# Substitutions in a minibinder against an NYN domain-containing protein

The target is an NYN domain-containing protein from Rhizobiaceae.

Target sequence: MAEQNAVLFIDAENMPPSLADAIHDEAMRHGSLFHRRVYGDFSRASLAPWLEVAPRHALTACQTVAGAAGKNGADIALVIDAMDLFHTTEAAVFCLATCDGDFTQLAMRIRQGGGTFIGMGMPHASARFRSACDVFKVIDIPKTDAKPVAQTGNPARALKGDILQRVFVTAPRLDGEWVGLPDLMNALKVSLPGFEVSAYGHSQLSKLLAFSGVELADNNRKARLKTPVLKKVVDNG

Starting binder sequence: SEAERRYRRNRRELKRQLRRLKRKYQALADHQADPEGKGTPGYLREEARLLRELEDAYAALMAARRAFQ

Here is the predicted structure of the unmutated complex.
């Protein structure tokens, strides 16, 4: 309804492409979008699907530098663009879709400068970031119709222990032993080309992990092995 | 007023740090776009240097924002 000039920034490193429609629709509620950008290293297989989704809503896919130390390049590129637009254009409303708390200071600076900052993120978005926004909208992956396990058609089966060990060793850590479910999905797809949760008889990765004896926490957003894997190192001898 | 002068000083500092950050970002992006020597020890050393400089510029921008408050 508002006719204010608005921008939409999407942090592909921290938002799944399945949410693109919901993100765009929410952003449209806050103004006329004159920039629509999604940031990430799209050479990474986990982010490449954004390139297929972006044209649906005229999103510009902004390829970011690789290997920004300790931070993804999307954060830095996005902050550059947001601050540049804020200082050089008539942009009044800034919409940012992310779950990353590293954007709290950006939100505060935009608001202190008289701009309106609209946050969008999944339920696990940090409380600090949510509190920094003028408005924060929780956007979550829609649940399918009822009974997702019963709808797969495959018998339920667990991930093998050696596969679990491999993916938990190779996936990035959140804190201590915990790994985020998106990172586990990526590690599974790397370790098992063509991996699909449905082939194991489950509708969601969290259910497959629970069936496989993996501990889940934070409303099924992170996981760890209940018993550290102490399997012997493969040797030639 | 003193508050207005402090605001103007802090805003100028933020703009300066933003320009520096943009230059460091572009330098790294230009390096990564250059295929010559990719993967060699010299290429990797320069990339690491540019990454450190980018990270330093980003930290400086974040510090200037805090001083504004």
């Amino acid at each position: 309804m508002a006719e204010q000039n608005a921008v939409l920034f999407i942090d592909a490193e921290n938002m799944p492409p399945s949410l693109a429609d919901a993100i765009h629709d929410e952003a449209m509620r806050h103004g006329s979008l004159f920039h629509r950008r999604v940031y990430g290293d799209f050479s990474r297989a986990s982010l490449a699907p954004w390139l297929e989704v972006a044209p649906r809503h005229a999103l510009t896919a902004c390829q970011t530098v690789a290997g920004a130390a300790g931070k993804n390049g999307a954060d830095i590129a996005l902050v550059i663009d947001a601050m540049d637009l804020f200082h050089t254009t008539e942009a009044a409303v800034f919409c940012l879709a992310t779950c990353d708390g590293d954007f709290t200071q950006l939100a505060m600076r935009i608001r202190q400068g008289g701009g309106t900052f609209i946050g969008m993120g999944m339920p696990h978005a940090s409380a600090r970031f949510r509190s920094a926004c003028d408005v924060f909208k929780v956007i979550d992956i829609p649940k399918t119709d009822a009974k997702p396990v019963a709808q797969t058609g495959n018998p339920a089966r667990a991930l093998k222990g050696d596969i679990l060990q491999r993916v938990f060793v190779t996936a990035p850590r959140l804190d201590g032993e915990w790994v985020g479910l998106p990172d586990l999905m990526n590690a599974l797809k790397v370790s098992l080309p063509g991996f699909e949760v449905s082939a194991y008889g489950h509708s969601q990765l969290s259910k497959l992990l629970a069936f496989s004896g993996v501990e889940l926490a934070d409303n099924n957003r992170k996981a760890r092995l209940k018993t550290p894997v102490l399997k012997k190192v493969v040797d030639n001898g | 007023s003193e508050a207005e002068r402090r605001y103007r000083r802090n805003r100028r500092e933020l703009k300066r740090q933003l320009r520096r950050l943009k230059r460091k970002y572009q330098a790294l992006a230009d390096h990564q776009a250059d295929p010559e020597g990719k993967g060699t020890p010299g290429y990797l050393r320069e990339e690491a240097r540019l990454l450190r400089e980018l990270e330093d510029a980003y930290a400086a921008l974040m510090a200037a924002r805090r001083a504004f408050q």

All structures and outcomes here are computed predictions, and no binding has been measured.

## The helical face around target I76 and I80

The first candidate is L21→K + L54→M. Binder L21, in helix 1, rests against target I80, and binder L54, in helix 2, against target I76. The pair is expected to reduce affinity sharply, so the starting design remains the incumbent, the best so far. The candidate cannot be placed reliably on the target. Burying a lysine's charge is a plausible cause, although the two substitutions are not tested separately.

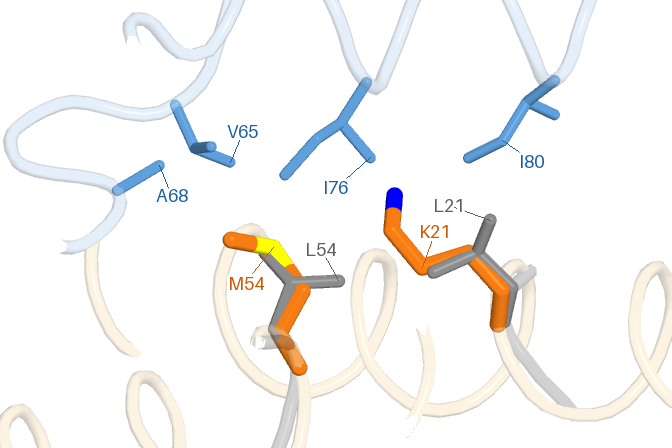
L21→K + L54→M laid onto the incumbent's pose, with old side chains gray, new ones orange, and target V65, A68, I76 and I80 blue. Here and below, any dashes link polar atoms that lie close in one sampled model; only those that persist from model to model count as bonds in the text.

In Y58→L + Q69→M, the binder's tyrosine starts against target I76 and V79, while its terminal glutamine only grazes target Q112. A large loss of affinity is predicted, and again no dependable binding mode emerges. Leucine may be a poor replacement for a broad ring on this hydrophobic patch, but a contribution from position 69 cannot be excluded.

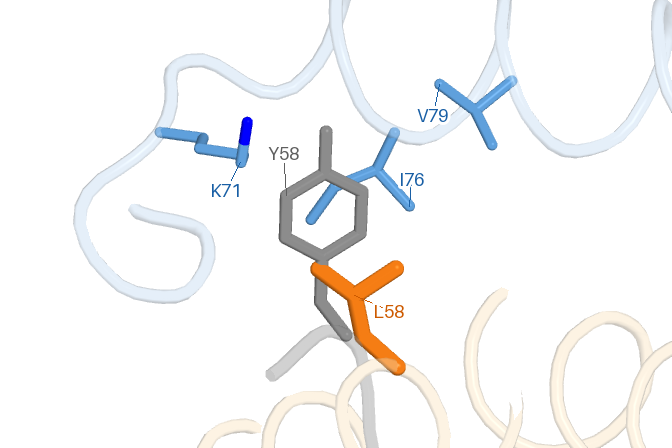
Y58→L beside target K71, I76 and V79.

L51→I + R66→A alters a leucine lying on target loop residues G67 and A68, and an arginine with no lasting target contact. This candidate is expected to enhance affinity greatly and becomes the incumbent, carrying both substitutions forward. Binder I51 meets target A69, and binder A66 brushes target Q112. Elsewhere, binder K22 and F68 gain packing against target D84 and Q112, respectively. Isoleucine may fit the loop better, or losing a positive charge may help near target R109; neither substitution can be credited alone.

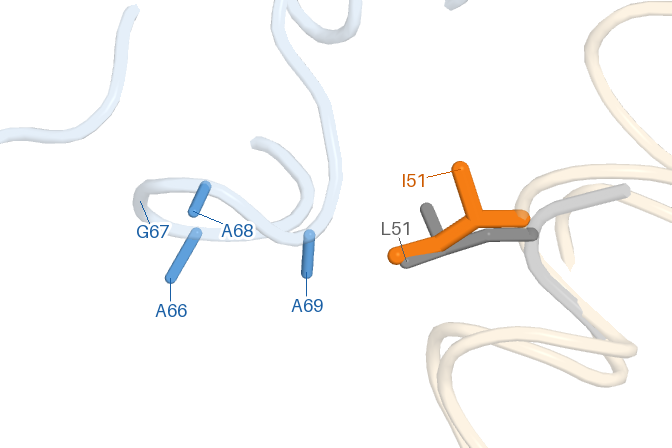
L51→I beside target A66, G67, A68 and A69.

Next comes L21→I + Y58→M. In the incumbent, binder L21 touches target I76 and I80, and binder Y58 covers target I76 and V79. Predicted affinity falls steeply. Binder M58 keeps the tyrosine's partners, but I21 holds only target I80. The packing recently gained by binder K22 and F68 disappears, though contacts form with target H87 and G67. Side-chain shape probably matters in this core, since both replacements are hydrophobic.

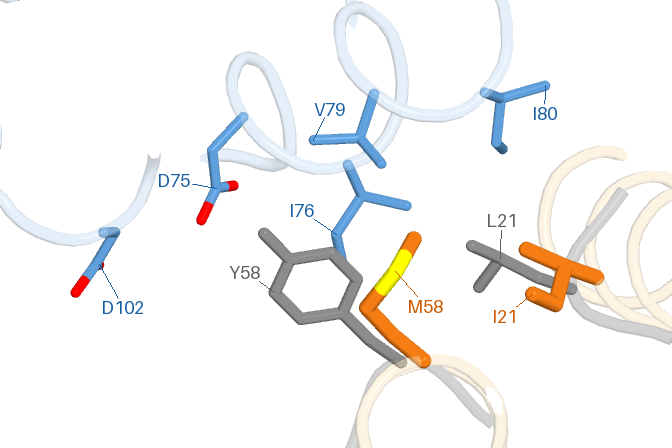
L21→I + Y58→M near target I76, V79 and I80.

## The rim at target H87 and R109, and the loop around V65

L14→E replaces a helix 1 leucine that leans on target R109. The substitution is expected to enhance affinity and joins the incumbent. The glutamate forms a salt bridge with target R109, hydrogen-bonds to target H87, and lies against target M83 and R109. A carboxylate seems better matched than a leucine to these polar neighbors. The pose also shifts: binder R11 and K15 reach target H87 and binder I51 meets target G67, while binder K22 and M62 lose packing against target D84 and Q105.

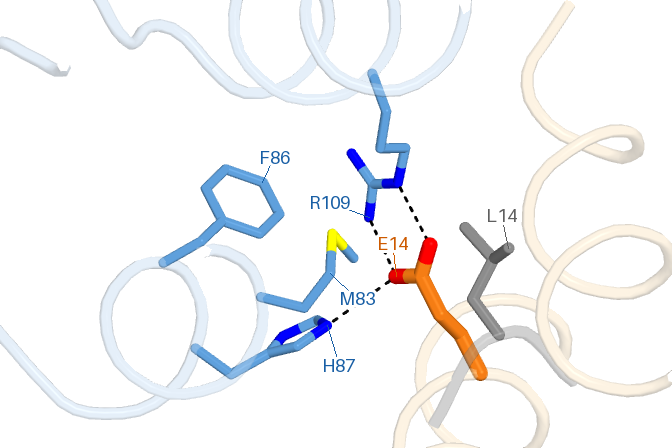
L14→E among target M83, F86, H87 and R109.

R11→Q + Y25→I changes an arginine touching target H87 and a tyrosine that sits against target V65, A77 and I80 while hydrogen-bonding to the V65 backbone. The result is a large predicted drop in affinity, with no trustworthy placement of the binder. Isoleucine's side chain cannot supply that hydrogen bond, which is a likely cause, though this pair does not isolate it.

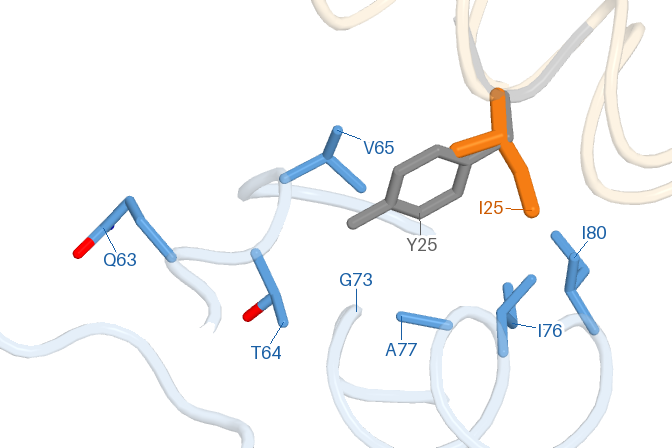
Y25→I laid onto the incumbent's pose, near target V65, I76, A77 and I80.

F68→H exchanges the ring at the end of helix 2, which contacts target R109 and Q112. It is expected to reduce affinity. Histidine only skims target Q112, binder R11 comes close to the like charge of target R109, and binder L18 and R65 lose contact with target D84 and M83, respectively. A smaller, more polar ring may cover the hydrocarbon stem of R109 less well.

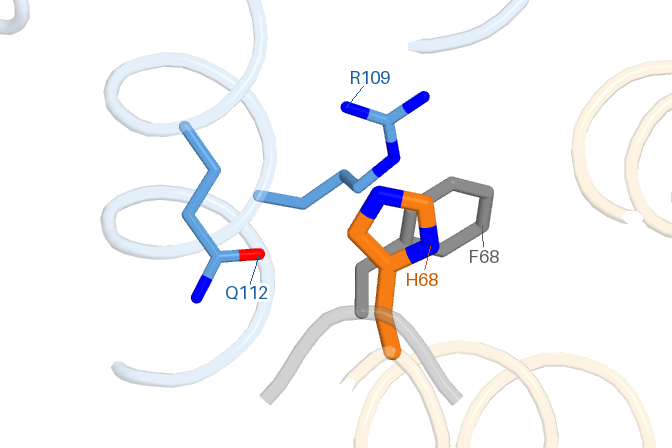
F68→H beside target R109 and Q112.

E14→Q puts an amide in place of the carboxylate that links target H87 and R109 beside M83. Modelled affinity declines, so glutamate stays. Glutamine retains only the M83 contact, and binder R65 and F68 lose some packing, although the backbone of binder L61 gains a hydrogen bond to target R109. Because the two side chains are nearly the same size, the comparison suggests that the negative charge matters.

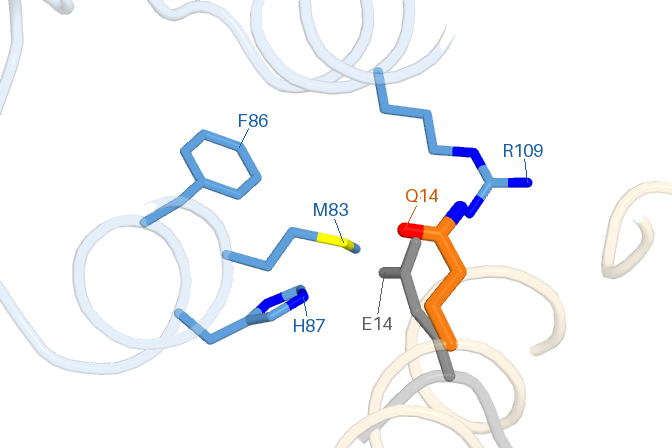
E14→Q among target M83, F86, H87 and R109.

With F68→L, an aliphatic side chain replaces the ring lying on target R109 and Q112. This candidate is expected to reduce affinity. Binder L68 makes a backbone hydrogen bond to target Q112 but does not pack against R109, and binder R65 parts from target M83. The new bond apparently does not repay the lost packing.

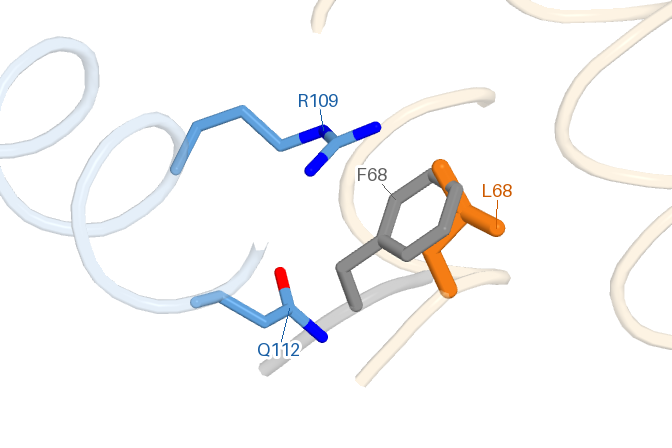
F68→L beside target R109 and Q112.

Y25→L changes only the tyrosine that bonds to the target V65 backbone and contacts V65, A77 and I80. Affinity is predicted to fall sharply. Leucine settles against target I76 and I80 without the hydrogen bond, and the pose moves. Binder I51 leaves target G67 and A68, and binder E14 loses packing against target R109. Together with the isoleucine candidate, this suggests that tyrosine's reach and hydroxyl hold the whole binder in register.

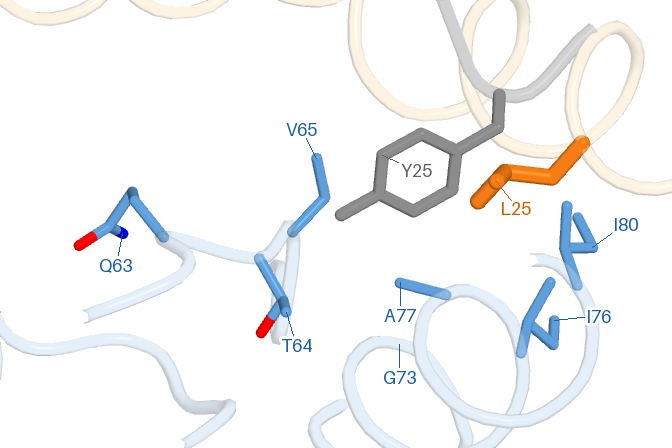
Y25→L near target V65, I76, A77 and I80.

I51→V shortens the binder side chain resting on target G67 and A68. Predicted affinity is essentially unchanged, and the incumbent keeps isoleucine. Valine touches target A69 instead, so this loop appears to accommodate either β-branched residue.

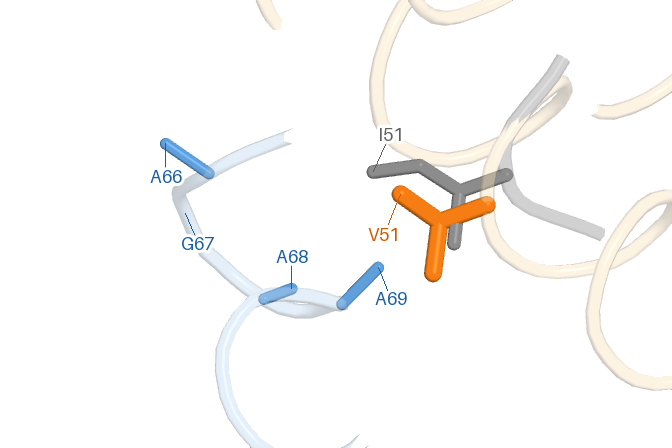
I51→V beside target A66, G67, A68 and A69.

## The patch around target Q105 and the neighboring core

R65→M replaces a helix 2 arginine that lies across target M83, Q105, L106 and R109. The substitution is expected to enhance affinity and is carried forward. Methionine keeps all those partners, and binder M62 regains contact with target Q105. The arginine probably serves mainly as a long hydrocarbon chain, which methionine mimics without placing a positive charge beside target R109.

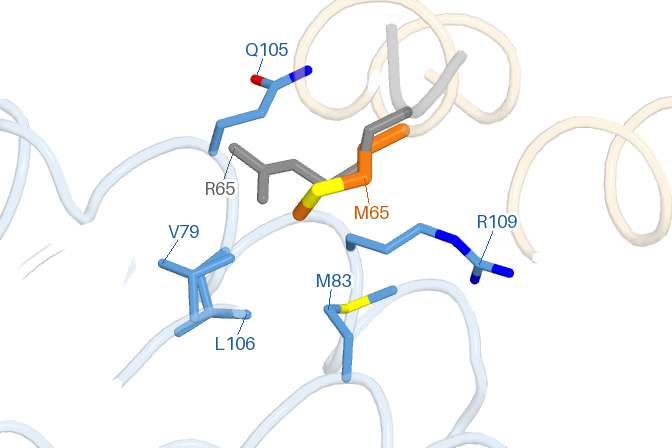
R65→M among target M83, Q105, L106 and R109.

Q69→S trims the binder's terminal residue, which now hydrogen-bonds to target Q105 and touches target M108. Little change in affinity is expected, and glutamine is retained. Serine hydrogen-bonds to target Q112, perhaps trading one exposed polar contact for another of similar value.

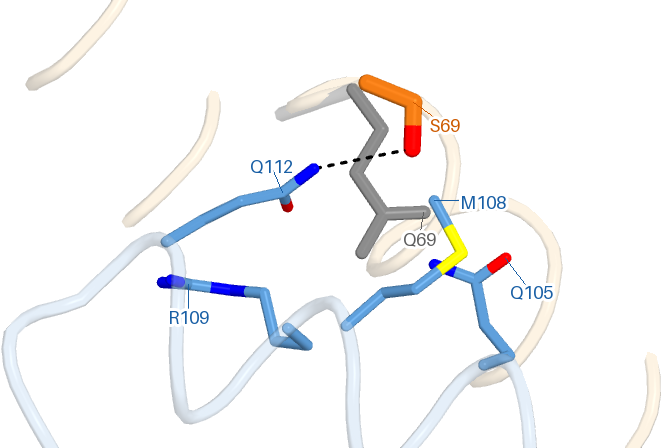
Q69→S near target Q105, M108, R109 and Q112.

R11→V + L21→Y alters the arginine beside target H87 and the leucine against target I76 and I80. The combination is expected to reduce affinity greatly. Valine scarcely reaches H87, and although the new tyrosine keeps the leucine's partners, binder Y58 loses target I76 and V79. A bulky ring at position 21 may crowd Y58 off its patch, but the effect of V11 is not separated.

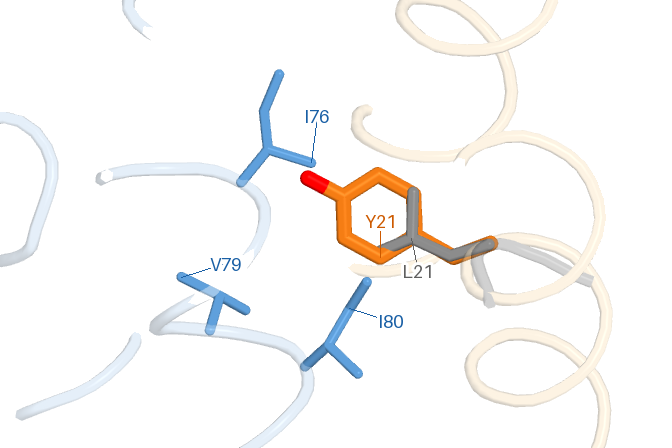
L21→Y beside target I76, V79 and I80.

F68→L is now made in the incumbent containing M65, where the phenylalanine contacts only target R109. Predicted affinity stays about level, and F68 remains. Leucine here packs against R109 and forms a backbone hydrogen bond to target Q112, while binder L18 loses contact with target D84. Keeping the R109 contact may explain the contrast with the earlier F68→L candidate: a substitution's effect can depend on its neighbors.

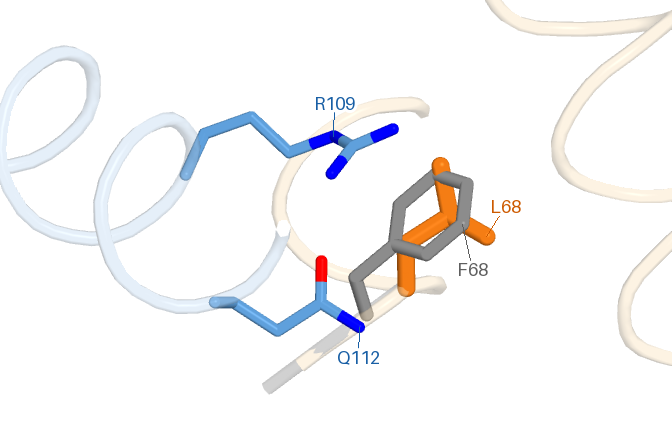
F68→L near target R109 and Q112.

F68→W enlarges the same ring against target R109. It is expected to leave affinity much as it is, so the incumbent stands. Tryptophan keeps the R109 contact, while binder I51 gains target A69 and binder L18 loses target D84. The extra ring area seems to find no additional partner.

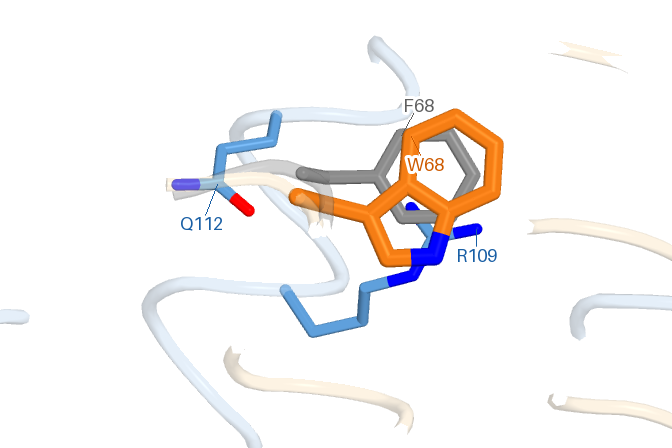
F68→W beside target R109 and Q112.

## The whole interface

The best design overall carries L14→E + L51→I + R65→M + R66→A and is predicted to bind far more strongly than the starting design.

Final binder sequence: SEAERRYRRNRREEKRQLRRLKRKYQALADHQADPEGKGTPGYLREEARLIRELEDAYAALMAAMAAFQ

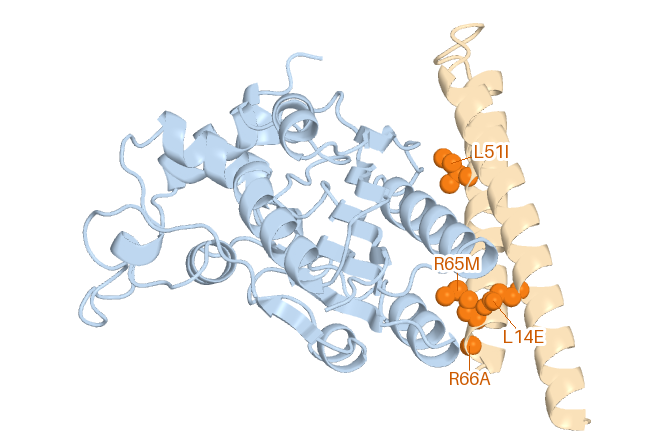
The final complex, with the target pale blue, the binder pale orange, and side chains that differ from the start shown as orange spheres.

The predictions favor a closely fitted hydrophobic core, with binder L18, L21, L54 and Y58 covering target I76, V79, I80 and M83, flanked by a salt bridge from binder K22 to target D84. At the target loop, they favor tyrosine at binder position 25, bonded to the target V65 backbone and accompanied by binder L28, Q32 and either isoleucine or valine at 51. Around target R109, they favor a binder with glutamate at 14, methionine at 65 and a hydrophobic side chain at 68. Position 69 accepts glutamine or serine.

The predictions disfavor leucine at binder position 25, removing the charge at 14, and histidine at 68. Replacing binder L21 or Y58 also looks risky, although that evidence comes entirely from paired substitutions.